# Fitting a nanobody to an IrrE N-terminal-like domain

How can a binder cover oily side chains that lie among acidic ones? Burying hydrocarbon is favorable, but taking water from a carboxylate is costly unless a positive charge or hydrogen bond compensates. A nanobody faces this problem on its target here, an IrrE N-terminal-like domain-containing protein from Cytophagales. Every structure, and every rise, fall or tie in binding, is a computed estimate rather than a measurement.

Target sequence: MFSLFRSKSAAVDTALVDQLIAFVRGTGLEVREAPTPADTFLPGLLIEQGQLVVDRRRLRYPGDILHEAGHLAVVPAAERAGLGSNIAHYRTESEAQGDEIAAQLWSYAAILAIGLPATVVFHSEGYHGHSEWLTGSYASGVYPGLPLLVWMGLTTAESFPQMTRWLRA

Starting nanobody: EVQLVESGGGLVQTGDSLRLSCAASGSTSLIYAYAWFRQAPGKQRELVARVRRDGSEDYADFAKVRFTISRDTAKQTVYLQMSSLRPEDTAVYYCAVRLSLNSYWGQGTQVTVSS

The predicted pose of the binder on its target:
Amino acid sequence: MFSLFRSKSAAVDTALVDQLIAFVRGTGLEVREAPTPADTFLPGLLIEQGQLVVDRRRLRYPGDILHEAGHLAVVPAAERAGLGSNIAHYRTESEAQGDEIAAQLWSYAAILAIGLPATVVFHSEGYHGHSEWLTGSYASGVYPGLPLLVWMGLTTAESFPQMTRWLRA
Amino acid sequence: EVQLVESGGGLVQTGDSLRLSCAASGSTSLIYAYAWFRQAPGKQRELVARVRRDGSEDYADFAKVRFTISRDTAKQTVYLQMSSLRPEDTAVYYCAVRLSLNSYWGQGTQVTVSS
């Protein structure tokens, strides 16, 4: 199990978070490091005005950085800047389901591009079998959500897991 | 549409235990996280505990020792086991879920802890 939150190995935890933030910034997404409220749905992570806010003190699962970045990435650019925690239901329920599938696959492409193990984003201890099924599927070249990423203009069926763009127009 | 129904609240005594349940219905297979929040009279709502789709769990500091969140994926139900209850735990407890960037909330269940 990969846990950075309570680790005494601060340099390792720091380096991982630095890599993830650097990658996300490299896609064109804004990342701020700032305090977050204690009641964020994901510890140490908040979305404000289309920006990802990371609070290292509260961050428990560094891979969540990529998952949240994926959600920002797969939303149309015109809508992205308005995303934040204080707006109820930015997307229809049907759109939100597609976004979740797309963000998961986006996160996979991202972790490969960084050169880190998929377990950084997809925890293998999943009781639902979902994470293990997803990572097993991806490792065998079966990519649920790929038609969505192609439709969004982020990749092609032929090039994936190589991305042609990281942010949906 | 995702809908959440909380149950299990009630009036209990200091030191008692109580289990809250939250049954989720609708398009639940892609819910990323389930959470319990609470709101005491005159206070802001605060996180109690959450559990992610992968099974990982988080707790607020006041809940770490005394409360346990768990899921039954077959029933699409999340639980909050509360023990050693104190008067300051008196609040309306809300179940909430996150699907993508959308949050869905139940109507809440009252927990009252008397001296």
């Amino acid at each position: 199990m990969f846990s950075l939150f309570r680790s005494k190995s601060a340099a390792v935890d720091t380096a991982l978070v630095d890599q993830l933030i650097a990658f996300v910034r490299g896609t064109g997404l804004e990342v701020r490091e700032a305090p977050t409220p204690a009641d964020t749905f994901l510890p140490g992570l908040l979305i404000e005005q289309g920006q990802l806010v990371v609070d290292r003190r509260r961050l428990r699962y560094p891979g969540d950085i990529l998952h949240e970045a994926g959600h920002l990435a797969v939303v149309p650019a015109a809508e992205r800047a308005g995303l934040g925690s204080n707006i109820a239901h930015y997307r229809t329920e049907s759109e939100a389901q597609g976004d979740e599938i797309a963000a998961q696959l986006w996160s996979y492409a991202a972790i490969l591009a960084i050169g880190l193990p998929a377990t950084v984003v997809f925890h293998s201890e999943g009781y639902h079998g979902h994470s293990e099924w997803l990572t097993g599927s991806y490792a065998s070249g079966v990519y649920p959500g790929l038609p969505l990423l192609v439709w969004m203009g982020l990749t092609t069926a032929e090039s994936f897991p190589q991305m042609t763009r990281w942010l949906r127009a | 549409e995702v809908q959440l129904v909380e149950s299990g609240g009630g009036l209990v005594q200091t030191g008692d235990s109580l289990r809250l349940s939250c049954a989720a219905s609708g398009s639940t297979s892609l819910i990323y996280a389930y959470a319990w929040f609470r709101q005491a009279p005159g206070k802001q709502r605060e996180l109690v505990a959450r559990v992610r789709r992968d099974g990982s769990e988080d707790y607020a500091d006041f809940a770490k020792v005394r409360f346990t969140i768990s899921r039954d994926t077959a029933k699409q139900t999340v639980y909050l086991q509360m023990s050693s209850l104190r008067p300051e735990d008196t609040a309306v407890y809300y179940c909430a879920v996150r699907l993508s960037l959308n949050s869905y909330w139940g109507q809440g269940t009252q927990v009252t802890v008397s001296s």

Each variant makes one replacement in the incumbent, the best design so far. Target residues are labelled as such; all others belong to the binder.

## L to F at position 30

L30, in CDR1, rests against target Q97 and I101. With phenylalanine there, the binder likely ranks alongside the incumbent, so leucine stays. The ring keeps target Q97 but exchanges target I101 for E93, apparently an even trade.

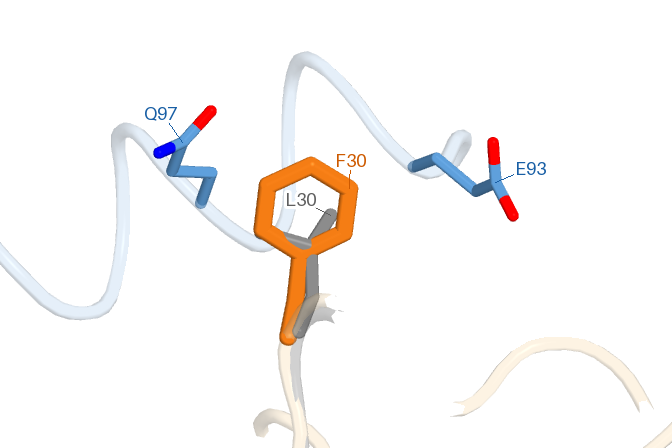
L to F at position 30, with the old side chain in gray overlaid on the new pose, the new one in orange, and target E93 and Q97 in blue. Here and below, any dashes link polar atoms that lie close in one sampled model; the discussion ignores those that don't recur across predictions.

## S to E at position 103

S103, in CDR3, has no lasting contact with the target. For the glutamate variant, predicted binding improves, making it the incumbent. E103 lies against target F41 and hydrogen-bonds through its backbone to target H89, while Y32 loses contact with target E100. The new contacts may steady this end of CDR3.

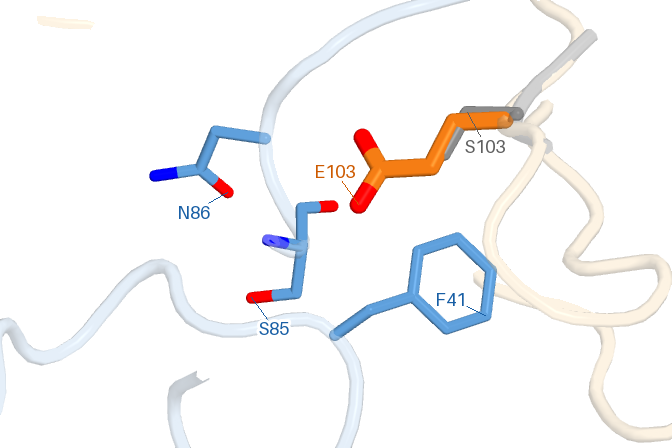
S to E at position 103, with target F41, S85 and N86.

## D to F at position 54

D54, in CDR2, touches target H123 and shares a backbone-to-backbone hydrogen bond with target Y127. So, phenylalanine versus the incumbent: the two are expected to bind equally, and aspartate remains. F54 meets target Q104, F122, E132, L134 and T135, while R53 gains a salt bridge to target E132. In this setting, the gains seem only to offset what aspartate provides.

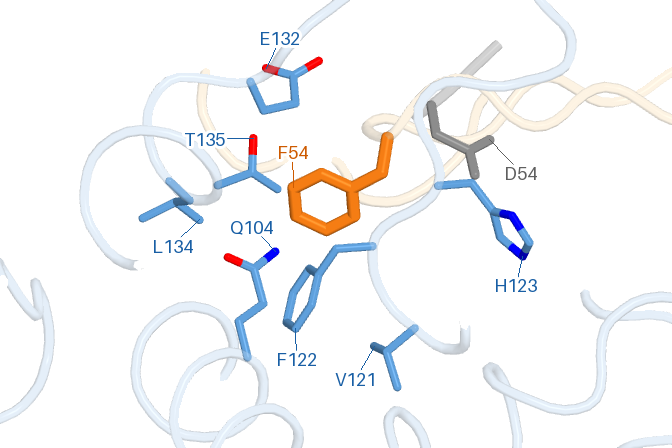
D to F at position 54, with target residues including Q104, F122, H123 and L134.

## L to R at position 99

L99, in CDR3, leans on helical target residues A96 and Q97. The arginine variant brings no predicted gain or loss and is set aside. R99 forms a salt bridge with target E93, but hydrogen bonds from V2, S27 and S100 to the target disappear, perhaps cancelling the benefit.

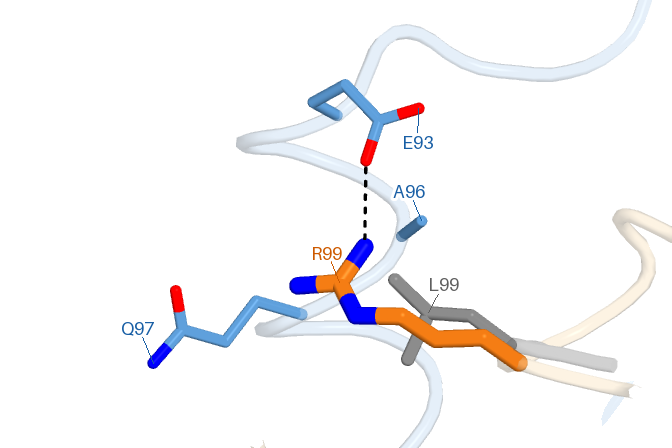
L to R at position 99, with target E93, A96 and Q97.

## E to L at position 57

E57, in CDR2, only grazes target R60 and Y61. With leucine in place, the binder is predicted to underperform the incumbent. L57 hydrogen-bonds to target Y61, but through its backbone. Its oily side chain may be left exposed where glutamate is comfortable in water.

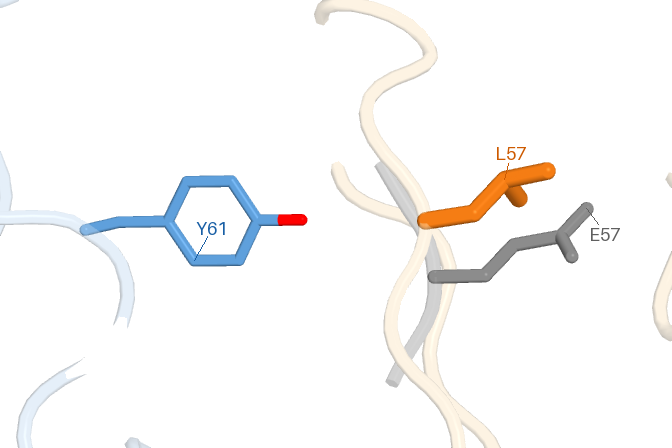
E to L at position 57, with target Y61.

## E to D at position 103

E103 touches target F41 and makes a backbone hydrogen bond to target H89. With aspartate, one methylene shorter, the binder likely ranks above the incumbent, and takes its place.

D103 keeps both contacts, so the visible differences lie elsewhere. R50 trades a hydrogen bond to the backbone of target F41 for a salt bridge with target D64, R53 settles against target E100, and D54 hydrogen-bonds to target Y61. The shorter acid may let CDR2 seat better.

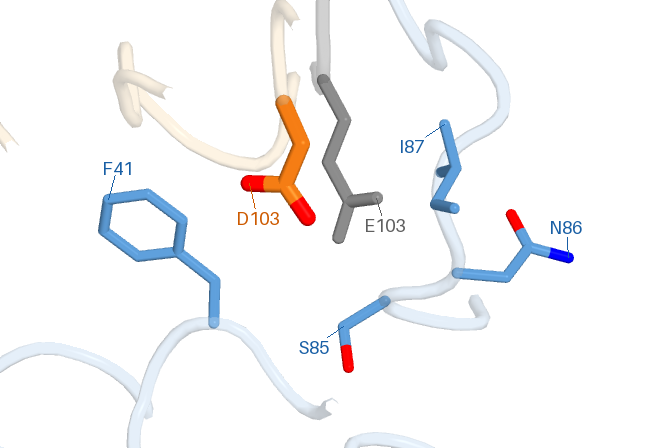
E to D at position 103, with target F41, S85, N86 and I87.

## S to G at position 29

S29, in CDR1, just brushes target W133. For the glycine variant, modelled binding deteriorates sharply. G29 has no stable partner, and R53, D54 and D58 each lose a contact. So slight an original contact hardly explains the drop; glycine's flexibility may unsettle the loop.

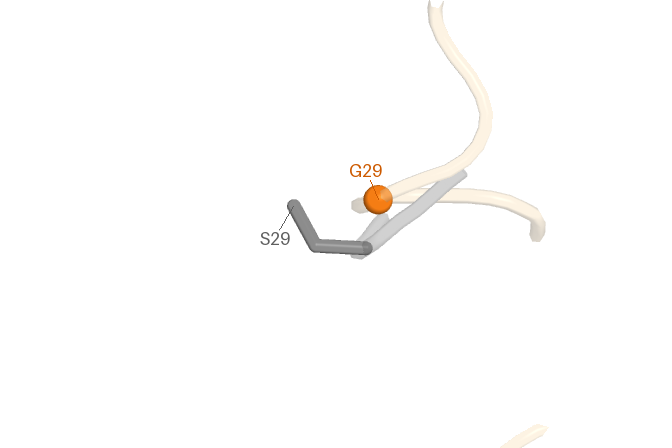
S to G at position 29, with no target residue near enough to draw.

## R to S at position 98

R98, in CDR3, lies along target F41 and forms a salt bridge with target E68. So, serine versus the incumbent: the variant is predicted to bind far more weakly. No reliable pose emerges. Arginine probably serves both chemistries of this site, covering the ring and pairing with the acid, while serine is short and uncharged.

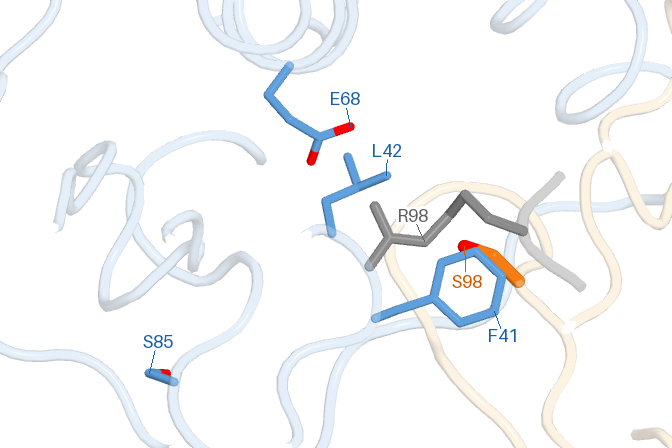
R to S at position 98, with target F41, L42, E68 and S85.

## Y to L at position 32

Y32, in CDR1, fits against target L42 and H67 and hydrogen-bonds to target D64. The leucine variant is one to drop, with far worse computed binding. Its placement on the target is uncertain. Leucine has neither a flat ring nor a hydroxyl, and either loss could matter.

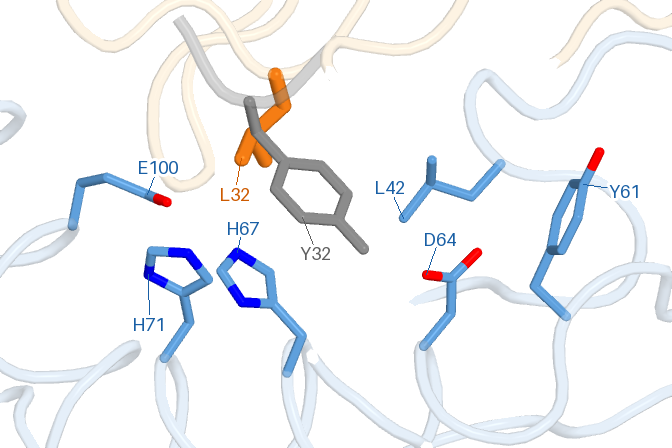
Y to L at position 32, with target residues including L42, D64 and H67.

## L to S at position 30

In the current incumbent, L30 touches target Q97, I101 and W133. With serine in place, the binder is expected to underperform. S30 retains only target Q97, and R53 loses its hydrogen bond to target Q104. Serine is probably too small and polar to fill a space that leucine or phenylalanine can occupy.

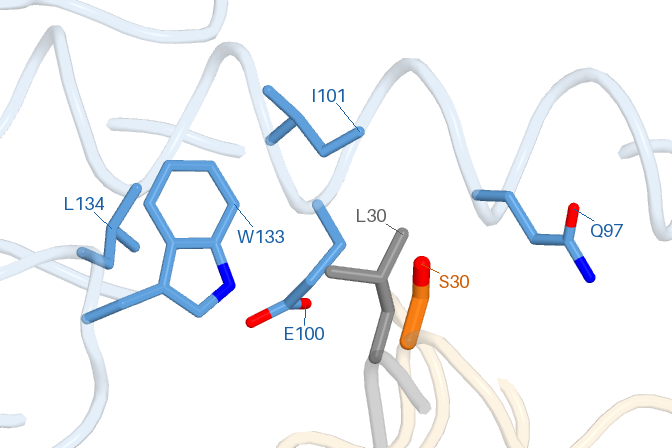
L to S at position 30, with target residues including Q97, I101 and W133.

## L to I at position 30

Isoleucine matches the size of L30, which spans target Q97, I101 and W133, but branches nearer the backbone. With this replacement, the binder likely ranks below the incumbent. I30 exchanges target W133 for E100, and R53 loses its salt bridge to that same glutamate. Since phenylalanine is tolerated in the starting design, early branching may be the difficulty.

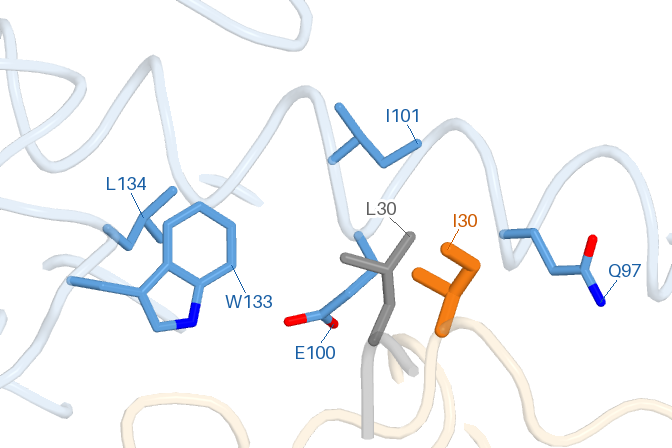
L to I at position 30, with target residues including Q97, E100, I101 and W133.

## D to F at position 54, alongside D103

D54 now touches target F122 and H123 and hydrogen-bonds to target Y61 and the backbone of target H123. For this phenylalanine variant, predicted binding deteriorates. The ring meets target Q104, F122, S131 and L134, but both hydrogen bonds are gone. A previously neutral replacement may turn costly because aspartate now has more to lose.

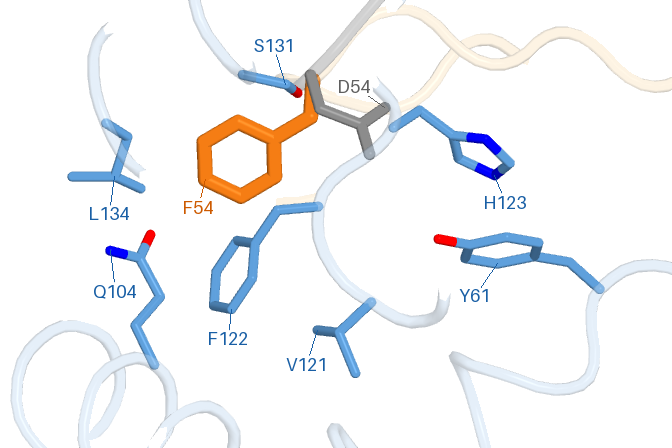
D to F at position 54, with target residues including Y61, F122, H123 and S131.

## R to Y at position 52

R52, in CDR2, rests on target Y61. So, tyrosine versus the incumbent: the variant is expected to bind more weakly. Y52 keeps that contact and hydrogen-bonds to target D64, but R50 loses its salbridge partner in that acid, and D54 its bond to target Y61. The new interaction plausibly displaces better ones.

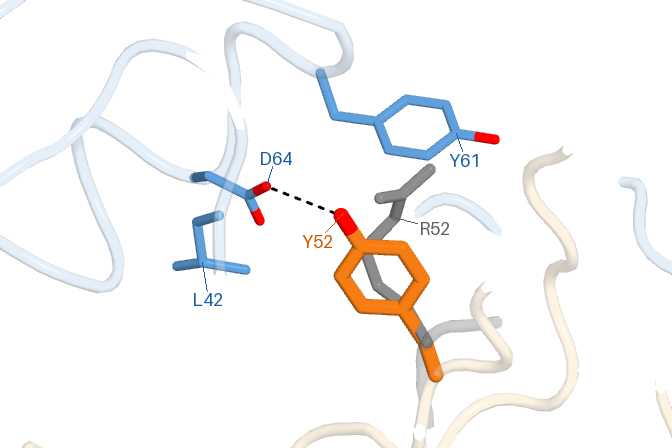
R to Y at position 52, with target L42, Y61 and D64.

## G to I at position 55

G55, in CDR2, makes glancing contact with target Y127. The isoleucine variant is discarded, as its modelled binding is worse. I55 finds no steady partner, the binder shifts, and R53, D54 and S56 each lose a contact. This part of the loop may need glycine's small size or backbone freedom.

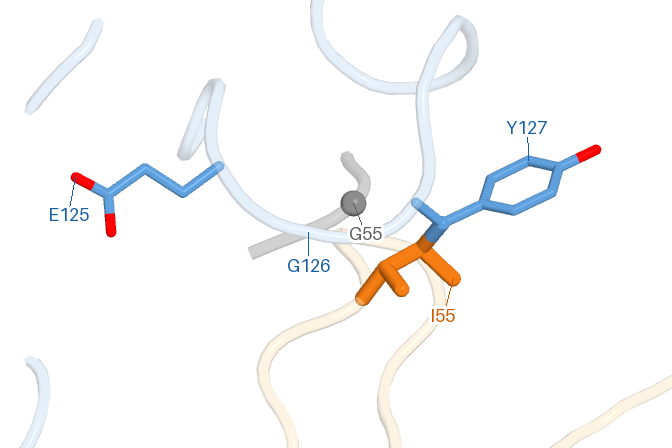
G to I at position 55, with target E125, G126 and Y127.

## A to M at position 96

The binder's A96, at the base of CDR3, sits against target F41. With methionine in place, the binder is predicted to fall far short of the incumbent. No dependable pose is found. A33, A35, F37 and R98 also surround the target's ring, so a longer side chain probably crowds it out.

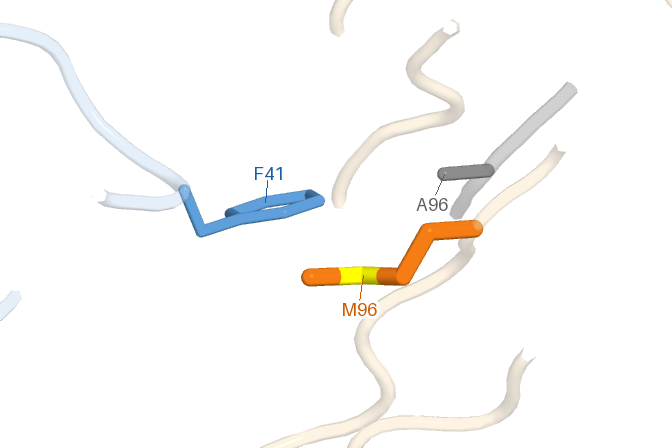
A to M at position 96, with target F41.

## The resulting design

The best design carries one net replacement, S to D at position 103, reached by way of glutamate. It is predicted to bind far better than the starting nanobody, with moderate confidence in the modelled interface.

Final nanobody: EVQLVESGGGLVQTGDSLRLSCAASGSTSLIYAYAWFRQAPGKQRELVARVRRDGSEDYADFAKVRFTISRDTAKQTVYLQMSSLRPEDTAVYYCAVRLSLNDYWGQGTQVTVSS

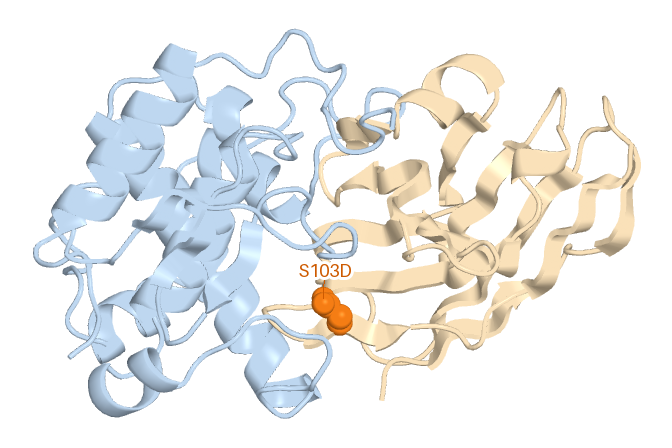
The whole final complex, with the target in pale blue, the binder in pale orange and the changed side chain, D103, as orange spheres.

## What this target wants

The predictions favor a snug enclosure for target F41: a small residue at binder position 96, an acid at 103, preferably aspartate, and an arginine at 98 that also pairs with target E68. In CDR1 they favor tyrosine at 32, serine over glycine at 29, and leucine at 30, where phenylalanine ties but serine and isoleucine fall short.

In CDR2, the preferred models pair R50 and R53 with target acids and retain R52, D54, G55 and E57. Larger or oilier replacements at those last four positions bring no predicted benefit. Above all, the predictions argue against crowding target F41, loosening CDR1, or removing R98 or Y32, each of which combines nonpolar packing with a polar bond to an acid.